Editing a minibinder against a Zhongshania HPt domain-containing protein

Target, an HPt domain-containing protein from Zhongshania: MSQNNKHTPESIDAQLAELQKGYISKLSEKLQAIMVLWNTYTANKNDADELHKLYRAVHSVAGTSAMLNITEVHQICAEIELILLQMLNPEADEISDHTKLHQLFSQLQILRSNHDFKAMPINLNEHLS

Starting minibinder: MSKEEIFKLLKDADLEELIEEFKGKSAEDAFEILKKAAEHAIKQGKSKRYEKIYEKLLELFDQ

Co-folded model of the target and the binder:
Amino acid sequence: MSQNNKHTPESIDAQLAELQKGYISKLSEKLQAIMVLWNTYTANKNDADELHKLYRAVHSVAGTSAMLNITEVHQICAEIELILLQMLNPEADEISDHTKLHQLFSQLQILRSNHDFKAMPINLNEHLS
Amino acid sequence: MSKEEIFKLLKDADLEELIEEFKGKSAEDAFEILKKAAEHAIKQGKSKRYEKIYEKLLELFDQ
């Protein structure tokens, strides 16, 4: 009759908070890898293979940060993802102005530099909406 | 449901990064964690991607 209490609601909330914390601890490196991919893409005359790699990295962080309620990272990455997806469209003729992307990646870099990935506790926010 | 089913769901939803975080957890804990996270993402108005995740989780639960 030992150890049947691992699966209480408090245990699940604590596990979710630890999962948020674990992802946040890796997030600076993930964003740096994205910045490297962005720089590589622009340095290689906007190569399509590099664009696809960048898109996949951004898509992954956008999805995971949304699930883990890391809202600022998610919001910036979702905007980047939308633009990158449009650029991957084979019917795109001329490369659109990259000014918006530079602004978004600058915002992402500032967020990374501050190491302030504001993740709101999911269990504490259940009653706000 | 099994952890293998949950991992496949995560991979299909392009949430592969979460698989490492769930390797040490029971299938029951992983399910409850994902369900709670997806419910919250849906309430925050985040995309239809998370509604699909939630529906798939409920389908796995009913098996």

All structures and binding outcomes here were predicted from modelled interfaces, and none was measured.

Design 1 made the edits L18Y and D29T to the starting binder, the first incumbent. Leu18, in helix 2, had rested against target Thr64 and Leu68, while Asp29, in helix 3, had touched target Ile12 and hydrogen-bonded to Gln15. The pair was predicted to be severely damaging. The binder could not be placed reliably on the target, so there were no contacts to explain why.

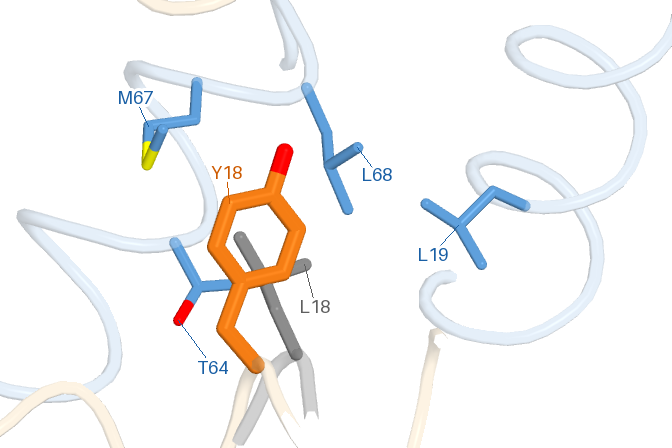
L18Y, with the old side chain in gray, the new one in orange, and target Leu19, Thr64, Met67 and Leu68 in blue. The close-ups each come from a single predicted structure, whose polar contacts are dashed; some don't hold up in repeat predictions, and the text doesn't count them.

Design 2 combined F22E, at a ring that lay against target Leu19, with D29E, at the aspartate bonded to target Gln15. This was predicted to be damaging. Glu22 only grazed Leu19, and neither Glu29 nor binder Lys25 hydrogen-bonded to Gln15. Putting a charge beside a leucine while loosening these polar contacts probably outweighed a new contact between binder Glu28 and target His7.

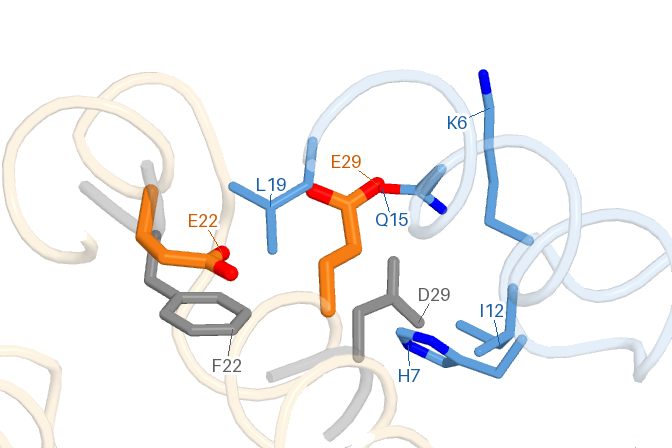
D29E and F22E, with target Lys6, His7, Ile12, Gln15 and Leu19.

Design 3 carried L15W and K25R. Leu15, in helix 2, had sat against target Gly63 and Met67, and the loop residue Lys25 had hydrogen-bonded to target Gln15. The prediction was of a strongly damaging change, and no dependable binding arrangement emerged. Tryptophan may have been too bulky so close to the target helix, but that remained a guess.

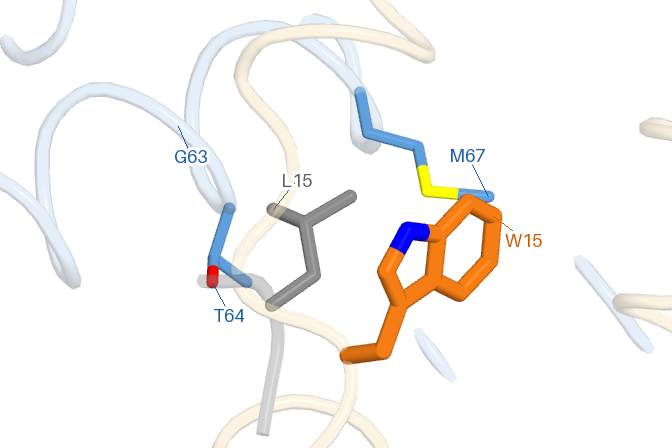
L15W beside target Gly63, Thr64 and Met67.

Design 4 paired D14N with A37V. Asp14, in a loop, had hydrogen-bonded to target His59, and Ala37, in helix 3, had touched target Met67. The edits were predicted to be damaging. Asn14 kept the bond and Val37 additionally reached target Leu16, but binder Ala38 lost Met67 and binder Ile33 lost target Ile12. The branched valine may have disturbed the seating of helix 3.

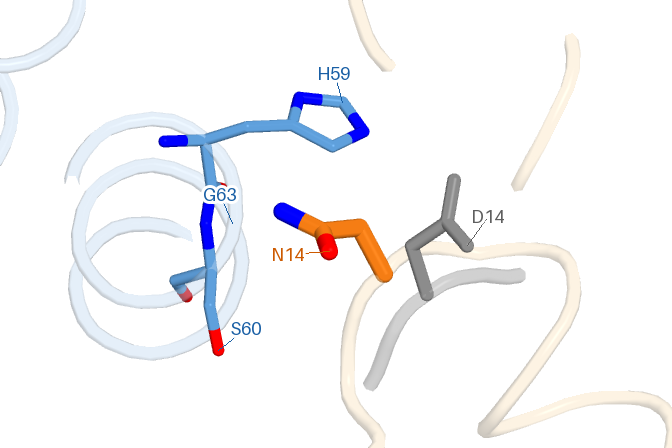
D14N near target His59, Ser60 and Gly63.

Design 5 introduced K25S and D29S, replacing side chains that both hydrogen-bonded to target Gln15. Modelling marked the combination as damaging. Ser25 made no lasting contact, and Ser29 merely brushed target Lys6, His7 and Gln15. Serine can form hydrogen bonds, but it was probably too short to make these.

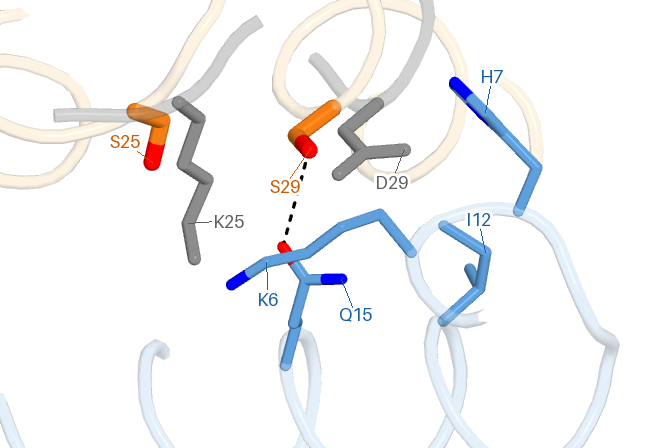
D29S and K25S, with target Lys6, His7, Ile12 and Gln15.

Design 6 brought together A37S and K46A. Ala37 had touched target Met67, while Lys46, in the loop before helix 4, had lain against target Ala66 and His74 and bonded to the Ala66 backbone. The pair was predicted to be highly advantageous, and this design became the incumbent. Ser37 hydrogen-bonded to the Met67 backbone, Ala46 made little contact, and the binder shifted. Its Leu15 left the target, its Leu18 reached Met67, and its Tyr50 now lay among target Ala62, Gly63, His74 and Ala78, bonding to His59 and Glu81. The added hydroxyl, the removal of the long lysine, or both may have allowed this new seating.

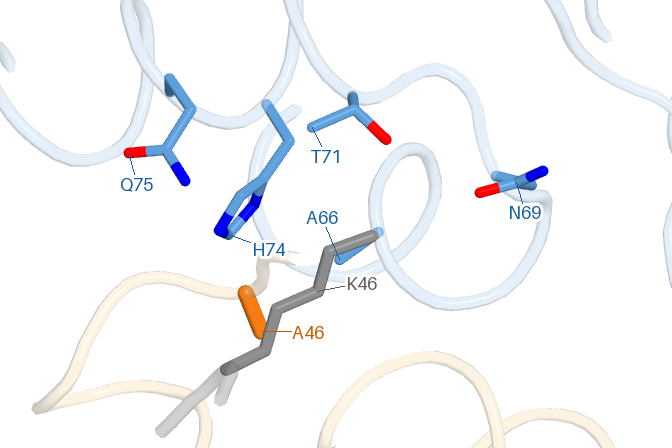
K46A, with target Ala66, Asn69, Thr71, His74 and Gln75.

Design 7 added K35S and K43Q to the new incumbent, at helix 3 lysines that had no persistent contact with the target. The result was predicted to be very damaging. Ser35 stayed off the target and Gln43 bonded to target Glu126, but binder Gly45 lost its backbone bond to target Gln75, and binder Tyr50 lost target His74. These changes did not readily explain so large an effect. Lost positive charge or a less stable helix might have contributed.

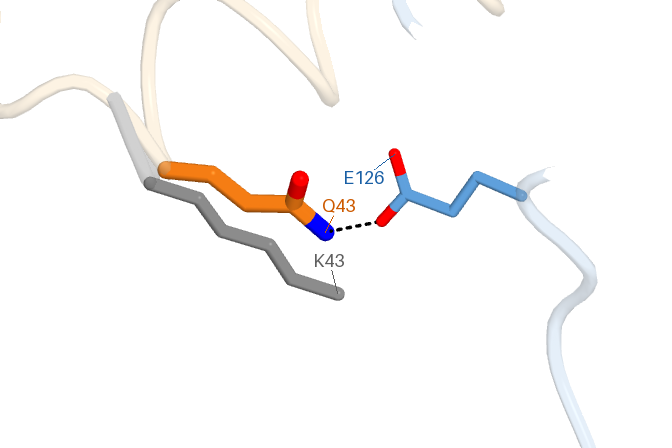
K43Q and target Glu126.

Design 8 made D29E and E32Q in helix 3, where both old residues touched target Ile12 and Asp29 also bonded to target Gln15. Together they were predicted to be strongly damaging. The new residues kept the same partners, and although binder Ala41 lost target Ala66, other contacts appeared. The interface offered no clear reason.

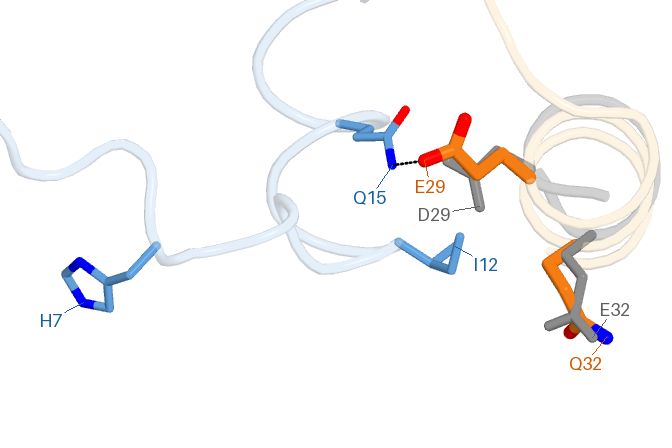
D29E and E32Q beside target His7, Ile12 and Gln15.

Design 9 combined I33L and Y50H. Ile33 had nestled among target Ile12, Gln15, Leu16 and Leu19, and Tyr50, in helix 4, had bridged target His59 and Glu81. The edits were predicted to be tolerated, with essentially no change, and the incumbent stayed. Leu33 lost Leu19 but held the rest of its patch. His50 kept the Glu81 bond and most of the ring packing, though not the His59 bond. Each replacement perhaps preserved enough of the original chemistry.

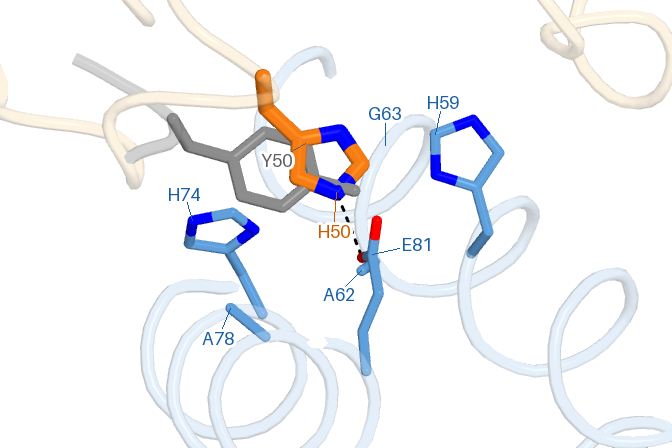
Y50H among target His59, Ala62, Gly63, His74, Ala78 and Glu81.

Design 10 carried E17Q and L34I. Glu17, in helix 2, had rested on target Ser60, and Leu34, in helix 3, had scarcely reached target Met67. Predicted to be advantageous, both edits were carried forward in a new incumbent. Gln17 hydrogen-bonded to the backbone of target His59 and Ser60, and Ile34 settled against Met67, although binder Ser37 lost its bond to that residue's backbone. An amide can donate hydrogen bonds to backbone carbonyls, which a carboxylate cannot, so the gain could have come from this, from closer packing on the methionine, or from both.

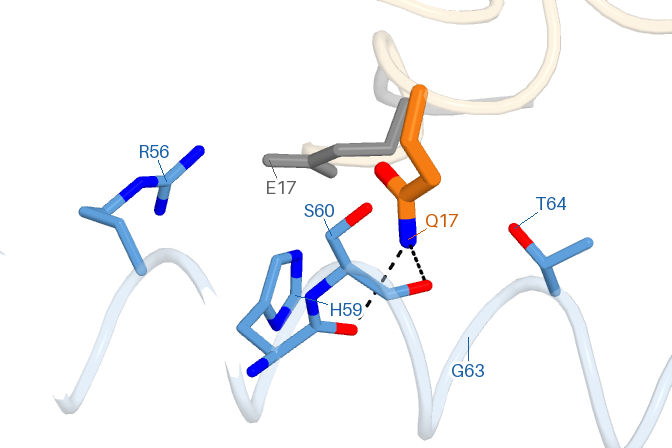
E17Q, with target Arg56, His59, Ser60, Gly63 and Thr64.

Design 11 paired S47G with Y50H. The loop residue Ser47 had bonded through its backbone to target His74, and Tyr50 still bridged target His59 and Glu81. This combination was predicted to be damaging. Gly47 kept the backbone bond and His50 kept Glu81, but the ring lost target His59 and Ala78, and binder Gln17 lost its bonds to the target backbone. Since Y50H had been tolerated in design 9, the cost may have depended on a more flexible loop or on the different surrounding sequence.

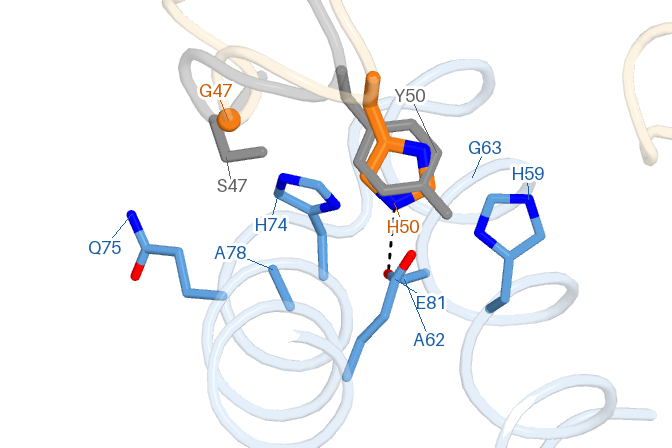
Y50H and S47G, with target His59, Ala62, Gly63, His74, Gln75, Ala78 and Glu81.

Design 12 introduced L18F and A38V. Both old residues had lain against target Met67, and Leu18 also touched target Thr64. The predicted effect was severely damaging. Phe18 extended to target Leu68 and Val38 stayed on Met67, but the binder moved, and its Asp14 and Gln17 lost their hydrogen bonds to target His59. Extra bulk around the methionine probably pushed helix 2 out of position.

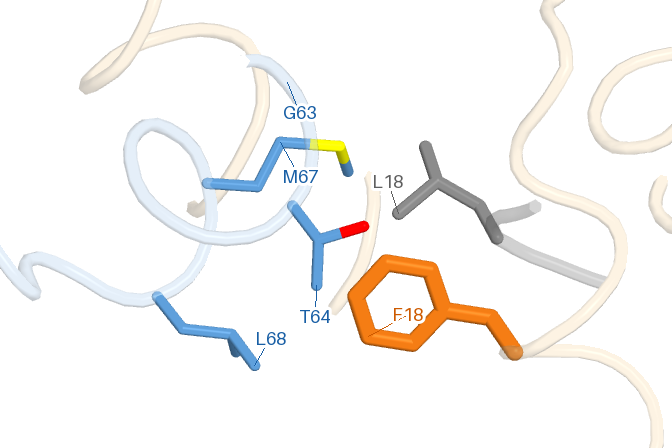
L18F beside target Gly63, Thr64, Met67 and Leu68.

Design 13 made Q17D and S37A. Gln17 had bonded to the backbone of target His59 and Ser60, and Ser37 had touched target Leu16 and Met67. The pair was predicted to be highly damaging. Asp17 instead bonded to target Tyr23 and Ser60 and formed a salt bridge with target Lys30. Ala37 kept the serine's partners, while binder Ala38 lost Met67. The new polar contacts apparently did not make up for losing the amide, the hydroxyl, or both.

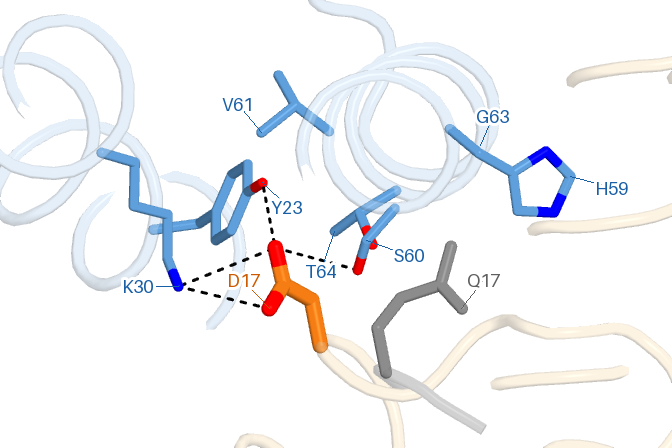
Q17D, with target Tyr23, Lys30, His59, Ser60 and Thr64.

Design 14 combined E21L and Y54W. Glu21, in helix 2, had formed a salt bridge with target Lys26. Tyr54, in helix 4, had covered target Ala66 and Met67 and bonded to the Gly63 backbone. Modelling predicted a very damaging outcome. Leu21 only skimmed the target, and Trp54 kept the packing without the hydrogen bond. Each edit removed a polar interaction and added little in return, which likely accounted for the loss.

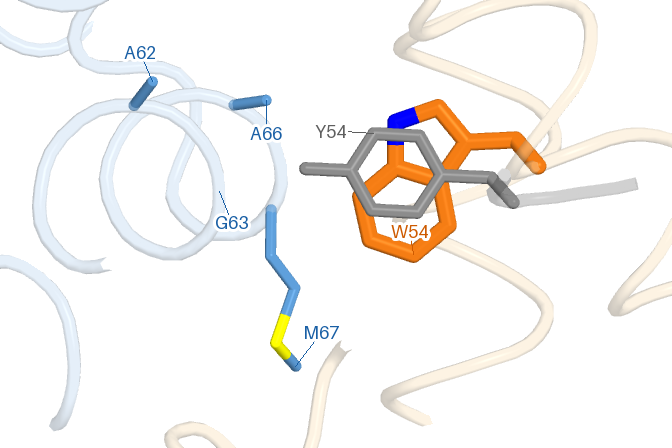
Y54W near target Ala62, Gly63, Ala66 and Met67.

Design 15 carried Q17W, at the glutamine bonded to the target backbone, and E32R, at a glutamate touching target Ile12. These edits were predicted to be strongly damaging. Trp17 lay over target His59, Ser60 and Gly63 and bonded to Thr64, while Arg32 kept Ile12. Binder Leu18 lost Thr64, and binder Ile34 and Ala38 lost target Met67, suggesting that the large ring had pried open the neighbouring packing.

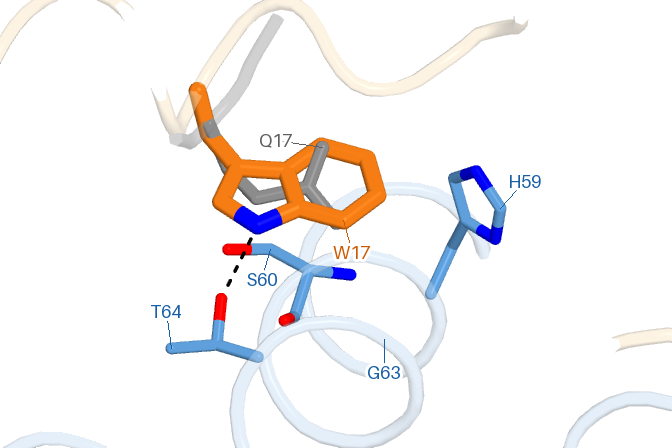
Q17W, with target His59, Ser60, Gly63 and Thr64.

Design 16 paired Q17N with K36H. Gln17 had reached the backbone of target His59 and Ser60, and Lys36, in helix 3, had spanned target Ile12 and Leu124. The change was predicted to be damaging. Asn17 kept the Ser60 bond but exchanged His59 for target Thr64. His36 touched only Leu124, which binder His40 no longer met. Shorter reach at either position was a plausible cause.

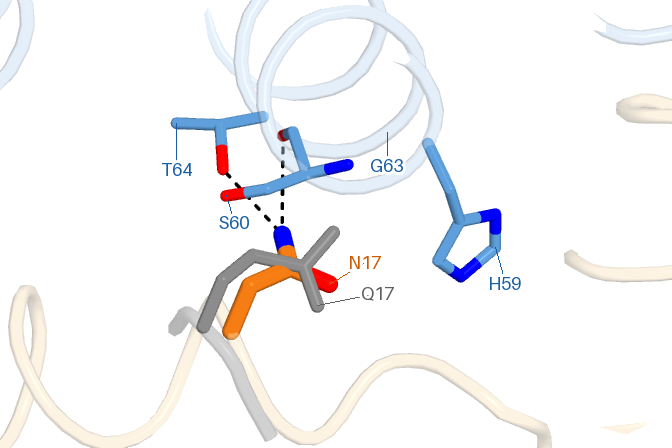
Q17N beside target His59, Ser60, Gly63 and Thr64.

Design 17 made I34A and S37T, where both old residues contacted target Met67 and Ser37 also met target Leu16. The prediction was again severely damaging. Ala34 hardly reached Met67, and although Thr37 kept the serine's partners, binder Ala38 came off the methionine. Lost hydrophobic surface at position 34 and an added branch at 37 may each have spoiled the fit.

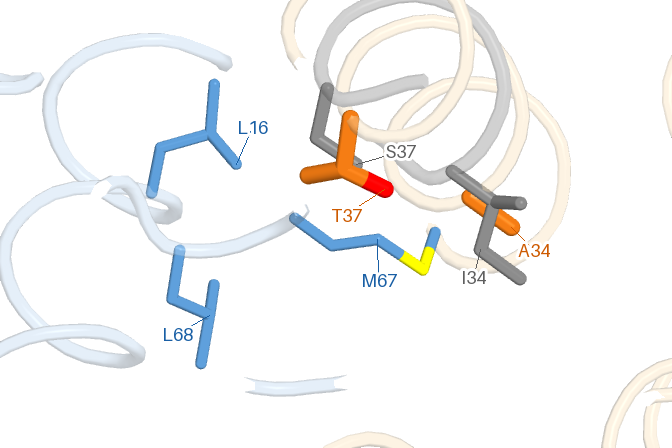
S37T and I34A, with target Leu16, Met67 and Leu68.

The best design overall was design 10, which carried E17Q, L34I, S37 from A37S, and K46A. It had a confidently modelled interface and was predicted to bind far better than the start.

Its sequence: MSKEEIFKLLKDADLEQLIEEFKGKSAEDAFEIIKKSAEHAIKQGASKRYEKIYEKLLELFDQ

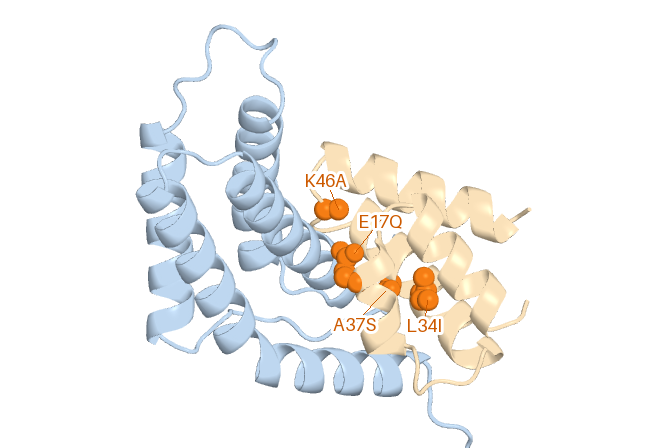
The whole final complex, with the target in pale blue, the binder in pale orange, and side chains that differ from the start as orange spheres.

The predictions favored a binder that fitted closely around target Met67, using Leu18, Ile34, Tyr54 and the small residues Ser37 and Ala38. Beside this, they favored hydrophobic cover for target Ile12, Leu16 and Leu19, supplied by binder Phe22 and Ile33, with leucine tolerated at 33. Alanine at 46 accompanied the preferred seating, in which the ring of binder Tyr50 bridged target His59 and Glu81. Histidine at 50 was tolerated in only one of its two settings.

The favored polar contacts depended on reach and chemistry: a glutamine amide at binder position 17 for the backbone of target His59 and Ser60, binder Glu21 for target Lys26, binder Lys25 and Asp29 for target Gln15, and a tyrosine at binder position 54 for the backbone of target Gly63. Because edits came in pairs, each single-position preference was an inference. Within that limit, the predictions argued against aromatic bulk at 17 or 18, shorter or acidic residues at 17, branched residues at 37 or 38, replacing Asp29, and trading a well-placed polar group for a greasier side chain.